Client: The target is a helix-turn-helix transcriptional regulator from Exiguobacterium: MNDAFLALIEFRRKKSKLTRREVAQRLEVDTSTYYRKESGKTEFTATEIFRVISLLGMEKDVEQQIFLNKGCVKATEEC

The starting design is an antibody Fv: VH: QVQLQQSGPRLVRPSQTLSLTCAISGDSVSISTSWWSWIRQSPSRGLEWLGRTGYRVYWSDDYAVSVKSRITVNPDTSRNQFTLQLNSVTPEDTALYYCARTNRATRDSDDYFDYWGQGTLVTVSS VL: QSALTQPASVSGSPGQSITISCTGTSSDIGDYDSVSWYQQHPDKAPKVLLYEVSKRASGVSSRFSGSKSGNTASLTISGLQAEDQADYHCSSEDDLSLIVFGGGTKLTVL

The predicted pose of the binder on its target:
Amino acid sequence: MNDAFLALIEFRRKKSKLTRREVAQRLEVDTSTYYRKESGKTEFTATEIFRVISLLGMEKDVEQQIFLNKGCVKATEEC
Amino acid sequence: QVQLQQSGPRLVRPSQTLSLTCAISGDSVSISTSWWSWIRQSPSRGLEWLGRTGYRVYWSDDYAVSVKSRITVNPDTSRNQFTLQLNSVTPEDTALYYCARTNRATRDSDDYFDYWGQGTLVTVSS
Amino acid sequence: QSALTQPASVSGSPGQSITISCTGTSSDIGDYDSVSWYQQHPDKAPKVLLYEVSKRASGVSSRFSGSKSGNTASLTISGLQAEDQADYHCSSEDDLSLIVFGGGTKLTVL
């Protein structure tokens, strides 16, 4: 999990006005465990990543990260 | 060497806006590894974090609940500084104001205030 | 009022060990490992001692140590020295990702 994606998770959580505790509850993980994952101290599982993307509505952000990782300049440009 | 230099008026009248500036040298206000905060200190309440701004993927800000309705922290990349704007001040806003940096070079380290400005004592009175 | 509770003052003699407590709730200290401690001498800005509960900042003496249990974090200063006389502040992140501070503790070295 790279720093840019973790920053997007935190940004979208705050925009949704959700606490770490509320997201942890929705993901059925301990609050301290979620905190460590969002902070990058512990890895999210693949299932947890999917749930976070769905919970925070991050599908478009993920598409933009894929385009950037492929060397695309902007999300609207095809690679 | 990072240095934070504060400026702004030291006397503000009640109901007006308190505005302070923190000029940064040795670092960039837009660096993705740092948060830029305002903290104040008074004898009755001790240290009180007011808010911050920082650039990650987007510019983001967070504000303390107690001042959220009155506060704005703005980055200024062209001058490499950030400002505090606190509206509708009262004598209870009298305090020593600091700007400070949180450096988070990696996810694994340094989530604390490592550099502080010199402090500006602001008095709110008629 | 401060979000985190610290004793107003503590005292000790040179060479002794002292402990300063910082009590919050599960919504800050209890569930998070984000406690930091700052030392502040008169007329100076605070200086970080510890972060993430127990990690020492660069250049900080090993005489300073930290721990937590439940909702209470502790700063311990061993081998107390005259220059340790200062104010000590704790801080933590809360559920809203906001920073909260304790009320501060004045340490007097007798």

Numbering runs sequentially along each chain. How does the design sit?

Consultant: Every structure and binding outcome here is computed, not measured. Heavy CDR-H2 lies along the target helix bearing Ala4, Ala7, Leu8 and Phe11, while heavy Arg107 pairs with target Asp3. The light chain covers target Thr19, Thr31 and Tyr35, and its acidic residues meet target Arg20, Arg21 and Lys41.

Client: Take heavy R52Q + light S97N. Heavy Arg52 sits near target Lys14, and light Ser97 hydrogen-bonds to target Arg13 and Arg20. Is predicted binding lost?

Consultant: No, it's gained, and this variant becomes the incumbent, the design that further mutations build on. Heavy Gln52 has no steady contact, while light Asn97 bonds to target Arg13 and rests against Lys14. Removing repulsion between positive charges may help, but neither mutation can take sole credit.

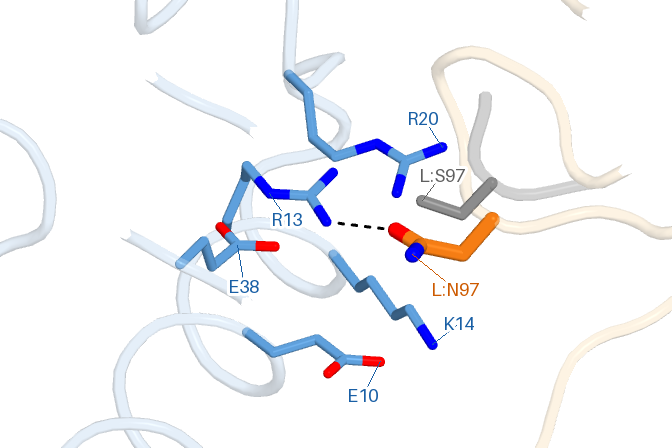
Light S97N near target Arg13, Lys14 and Arg20, with the old side chain gray, the new one orange and target residues blue. Throughout, dashed lines are the polar contacts of just the one model drawn; the text goes by what most predictions agree on, which may be fewer bonds.

Client: In heavy S60T + light Y32I, the serine touches target Phe11 and the tyrosine touches target Arg20, Thr31 and Tyr35. Can this variant out-bind the incumbent?

Consultant: No, it's predicted to fall short. Heavy Thr60 only grazes target Phe11, light Ile32 loses target Arg20, and heavy Asp110 gives up its bonds to target Tyr35 and Lys41. Both branched replacements may fit less snugly.

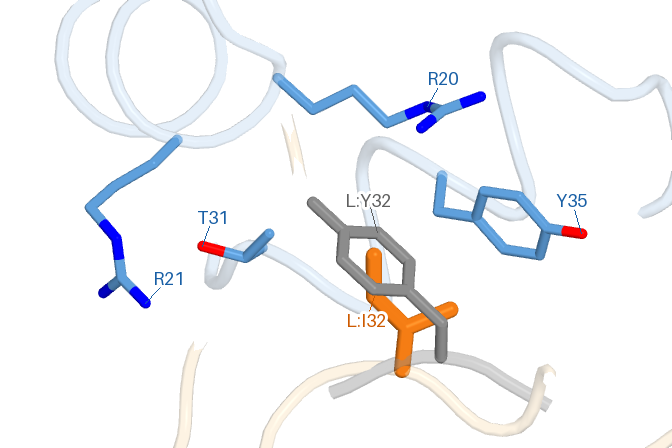
Light Y32I with target Arg20, Thr31 and Tyr35.

Client: What about heavy W59H+D110T? Heavy Trp59 brushes target Phe11 and Glu77, while heavy Asp110 hydrogen-bonds to target Tyr35 and pairs with Lys41. Is that harmful or helpful to the complex?

Consultant: Harmful, by prediction. Heavy His59 still brushes target Phe11, but heavy Thr110 keeps only a faint touch on target Tyr35. Losing the carboxylate's bonds is a plausible cause, though the other mutation may contribute.

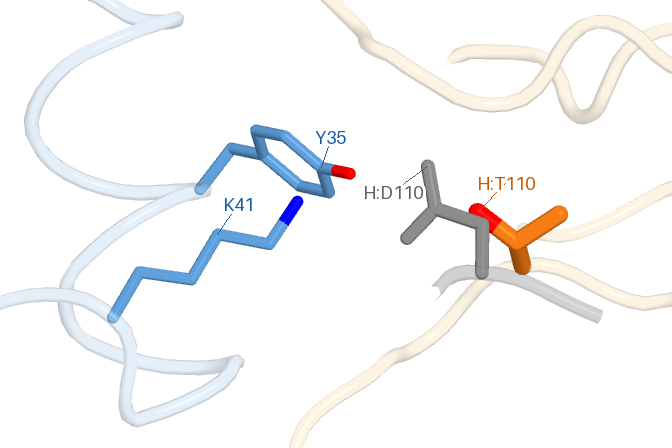
Heavy D110T beside target Tyr35 and Lys41.

Client: Heavy R56Y replaces an arginine resting on target Ala7. Is binding lost?

Consultant: Yes, predicted binding declines. Heavy Tyr56 touches target Ala4 and Ala7 and adds a hydrogen bond to the Ala4 backbone, so the contacts don't explain the decline.

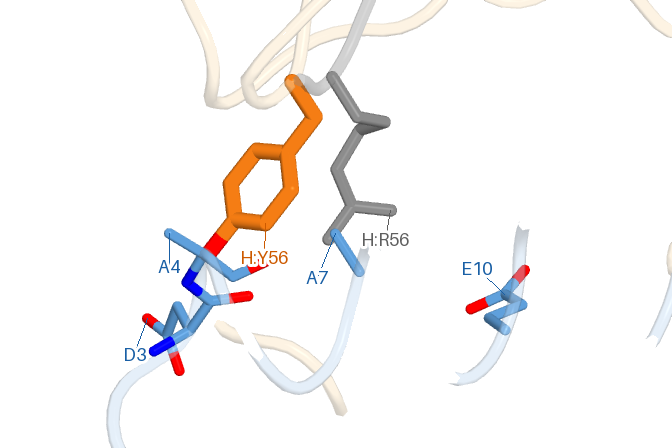
Heavy R56Y with target Ala4 and Ala7.

Client: Light Y32L changes only the tyrosine lying against target Arg20, Thr31 and Tyr35. Can it out-bind the incumbent?

Consultant: No, it falls short in the predictions. Of those partners, light Leu32 keeps only target Tyr35, and new hydrogen bonds elsewhere apparently don't compensate. The broad aromatic ring probably spans this patch in a way that leucine and isoleucine cannot.

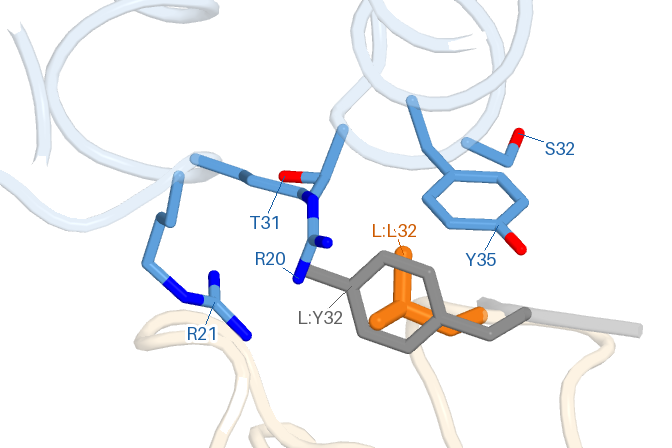
Light Y32L among target Arg20, Thr31 and Tyr35.

Client: With heavy V57H+R104H, the valine sits against target Leu8 and the arginine skims target Glu10. Harmful or helpful?

Consultant: Very harmful to the modelled complex. No reliable pose emerges, so new contacts can't be described. A larger, polar histidine may suit the nonpolar spot at target Leu8 poorly, but the two effects aren't separated.

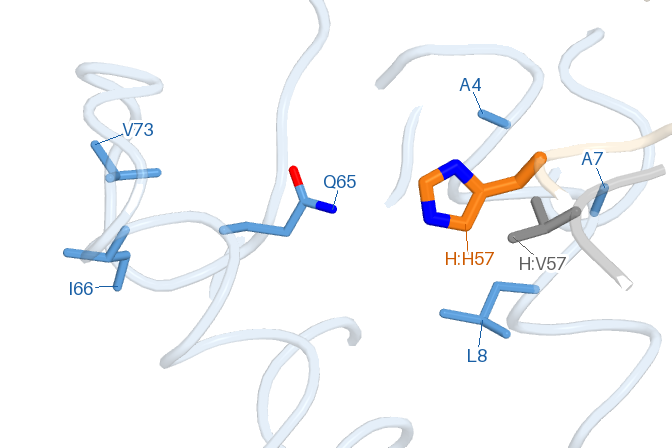
Heavy V57H near target Ala4, Ala7 and Leu8.

Client: Consider heavy R56E+R107Y. Heavy Arg56 touches target Ala7, while heavy Arg107 pairs with target Asp3, bonds to the Met1 backbone and touches Gly40. Is binding lost?

Consultant: Yes, computed binding declines. Heavy Glu56 still reaches target Ala7, but heavy Tyr107 merely grazes target Asp3, Ser39 and Gly40. The missing salt bridge is a likely cost, although the charge reversal at heavy 56 could matter too.

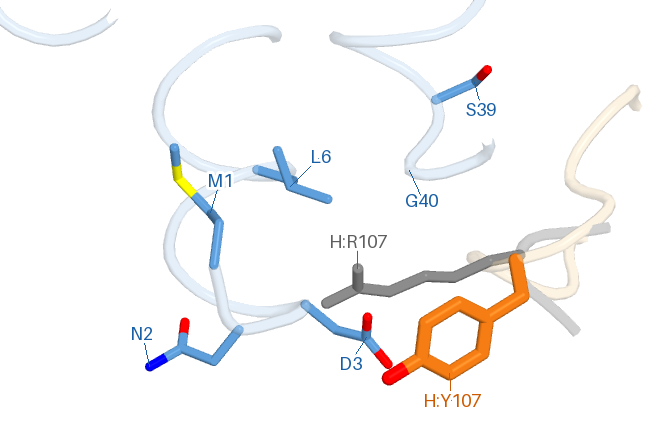
Heavy R107Y with target Met1, Asp3 and Gly40.

Client: Light D31Q alters an aspartate that forms a salt bridge with target Arg21 and touches Thr31. Can this variant beat the incumbent?

Consultant: No, its predicted binding is weaker. Light Gln31 keeps target Thr31 and hydrogen-bonds to Arg21, while light Asp95 loses its backbone-to-backbone bond with target Arg20. A neutral amide seems a poor substitute for a negative charge beside these arginines.

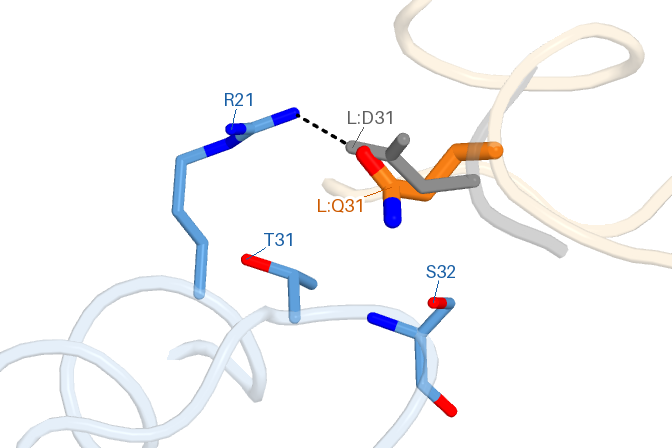
Light D31Q beside target Arg21, Thr31 and Ser32.

Client: Light D31I+D94E changes that same aspartate, plus one with a backbone hydrogen bond to target Arg20. Does it harm or help?

Consultant: It harms the predicted complex. Light Ile31 touches target Thr31 but loses the salt bridge, and light Glu94 has no lasting contact. That fits a preference for charge at light 31, without isolating it.

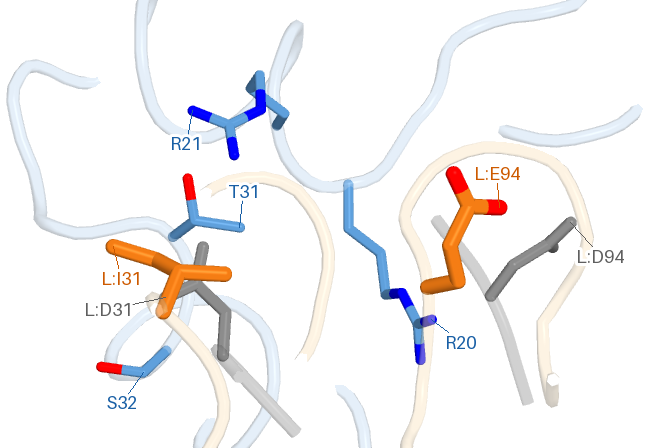
Light D31I+D94E with target Arg20, Arg21 and Thr31.

Client: In heavy D108A + light S34G, the aspartate only just reaches target Lys41, and the serine only just reaches target Tyr35. Is binding lost?

Consultant: No, there's a large predicted gain, making this the incumbent. Heavy Ala108 nestles against target Lys41 and makes a backbone hydrogen bond to it. Light Gly34 remains marginal, but neighbouring light Asp33 now presses on target Tyr35. Smaller side chains may let both loops settle closer, though each mutation's share is unknown.

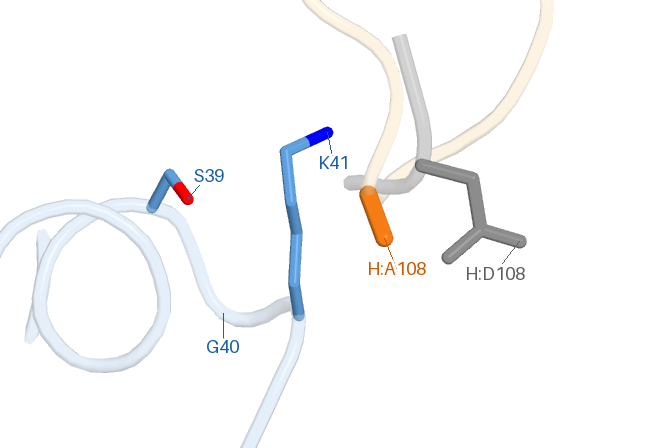
Heavy D108A near target Ser39, Gly40 and Lys41.

Client: For heavy W59F + light N97Y, the tryptophan grazes target Phe11, and the asparagine bonds to target Arg13 while touching Lys14 and Arg20. Can this variant out-bind the incumbent?

Consultant: No, it's predicted to fall far short. The pose shifts, light Tyr97 finds no steady partner, and heavy Phe59 only skims target Phe11 and Lys74. Tyrosine may be too bulky for the asparagine's place, though the heavy mutation could share the blame.

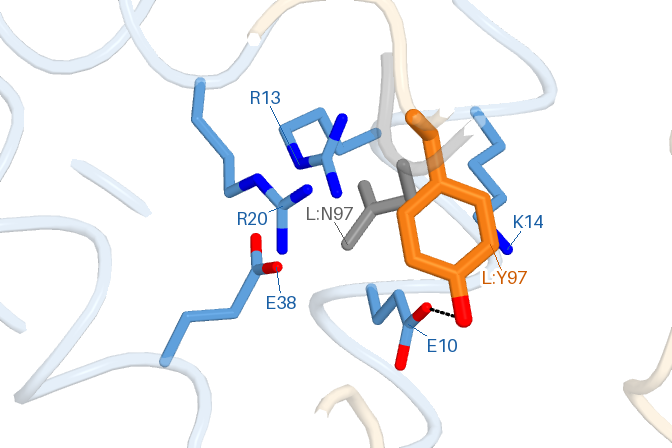
Light N97Y with target Arg13, Lys14 and Arg20.

Client: Light Y32S+N97Q replaces the tyrosine on target Arg20, Thr31 and Tyr35, and the asparagine on target Arg13, Lys14 and Arg20. Harmful or helpful?

Consultant: Severely harmful, the predictions say. The placement is too uncertain to read contacts from. Disturbing two residues that both hold target Arg20 may undermine the light chain's grip.

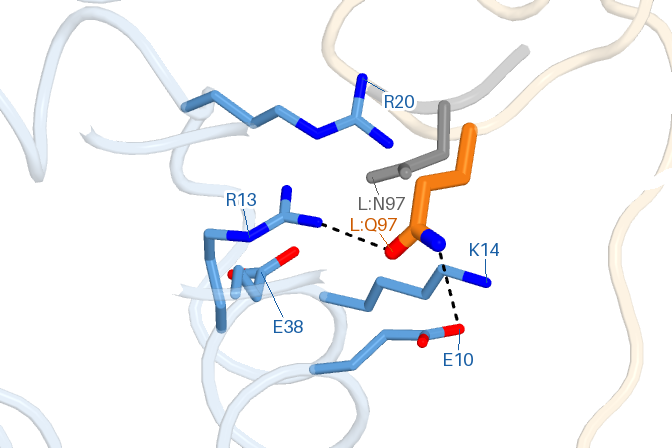
Light N97Q among target Glu10, Arg13, Lys14 and Arg20.

Client: Light Y32L+N97L replaces the same two residues, with the same starting contacts. Is binding lost?

Consultant: Yes, predicted binding drops sharply, with no dependable pose. Light Y32L alone costs less, albeit on an earlier incumbent, which suggests that a nonpolar leucine at light 97 adds damage amid the target's charged side chains.

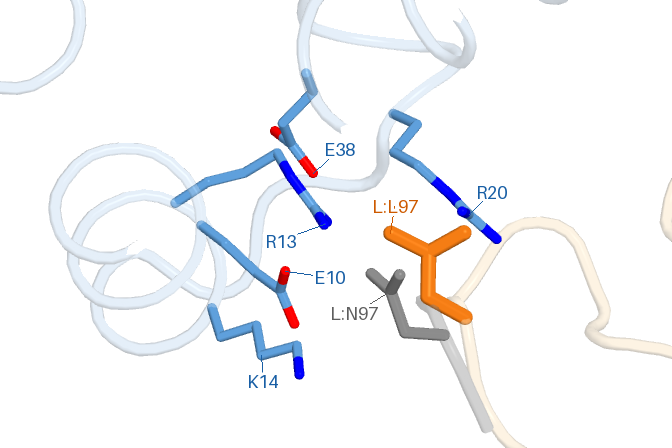
Light N97L, laid onto the earlier design's pose, with target Arg13, Lys14 and Arg20.

Client: Light L96F changes a leucine that rests on target Thr19. Can it out-bind the incumbent?

Consultant: Yes, in the predictions it can, and it becomes the incumbent. Light Phe96 keeps target Thr19 and also reaches Lys14, Lys17 and Leu18. The larger ring probably covers more surface where the target's helix gives way to a loop, since even lysines offer hydrocarbon stems to lean on.

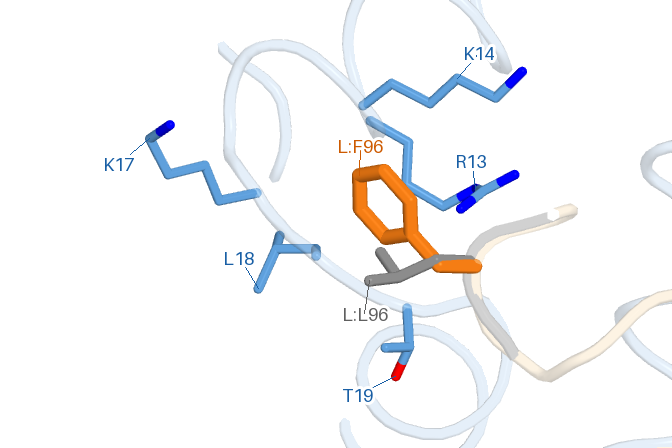
Light L96F with target Lys14, Lys17, Leu18 and Thr19.

Client: In heavy W35L + light N97G, the tryptophan brushes target Glu10 and Lys14, and the asparagine contacts target Arg13, Lys14 and Arg20. Harmful or helpful?

Consultant: Neither; it's predicted to be roughly neutral, so the incumbent stays. Heavy Leu35 has no stable contact, and light Gly97 only skims target Lys14 and Arg20. Light Phe96 gains a backbone hydrogen bond to target Arg13, perhaps offsetting the asparagine's lost bond.

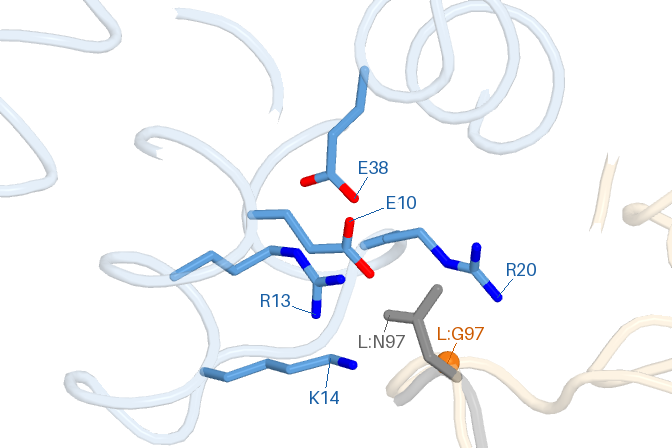
Light N97G near target Arg13, Lys14 and Arg20.

Client: Light N97D swaps the amide bonded to target Arg13, and touching Lys14 and Arg20, for an acid. Is binding lost?

Consultant: Yes, modelled binding declines. Light Asp97 forms salt bridges with target Arg13 and Arg20 but sits near target Glu10, and light Asp95 loses its backbone-to-backbone bond with target Arg20. Repulsion and the cost of burying a charge may outweigh the new pairings.

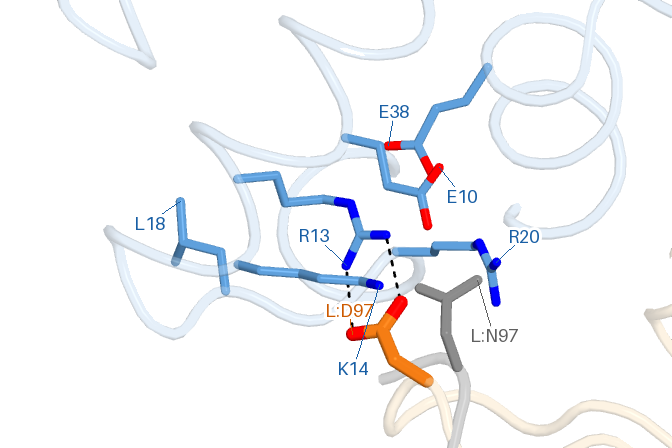
Light N97D with target Glu10, Arg13 and Arg20.

Client: Which design comes out best overall?

Consultant: The one carrying heavy R52Q+D108A and light S34G+L96F+S97N. It's predicted to bind far better than the start, with a confidently modelled interface.

Its sequence is: VH: QVQLQQSGPRLVRPSQTLSLTCAISGDSVSISTSWWSWIRQSPSRGLEWLGQTGYRVYWSDDYAVSVKSRITVNPDTSRNQFTLQLNSVTPEDTALYYCARTNRATRASDDYFDYWGQGTLVTVSS VL: QSALTQPASVSGSPGQSITISCTGTSSDIGDYDGVSWYQQHPDKAPKVLLYEVSKRASGVSSRFSGSKSGNTASLTISGLQAEDQADYHCSSEDDFNLIVFGGGTKLTVL

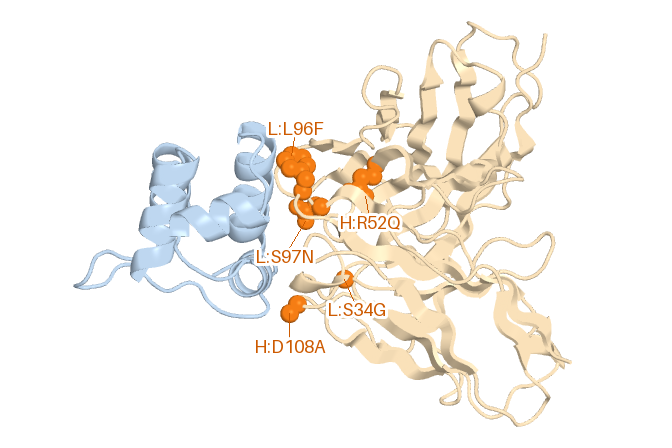
The whole final complex, with the target pale blue, the binder pale orange and side chains that differ from the start as orange spheres.

Client: So what does this target want from a binder?

Consultant: The predictions favor acids facing its basic residues: light Asp31 and Asp95 at target Arg21, light Glu93 at target Arg20, heavy Asp62 at target Lys14, and heavy Asp110 and light Glu52 at target Lys41. Heavy Arg107 supplies the opposite charge for target Asp3.

They also favor aromatic rings at light 32 and 96, and retain heavy Val57 and Tyr58 along the nonpolar face of the target's first helix, with arginine preferred to tyrosine at heavy 56. Small residues at heavy 108 and light 34 are favored as a pair, as are neutral heavy Gln52 and light Asn97.

They argue against removing the ring at light 32 or the charge at light 31, and against an acid at light 97. Bulky or greasy residues at light 97 and histidine at heavy 57 also look risky, though that evidence comes from paired mutations. An added hydrogen bond or salt bridge doesn't by itself improve predicted binding; the side chain has to suit all its neighbours.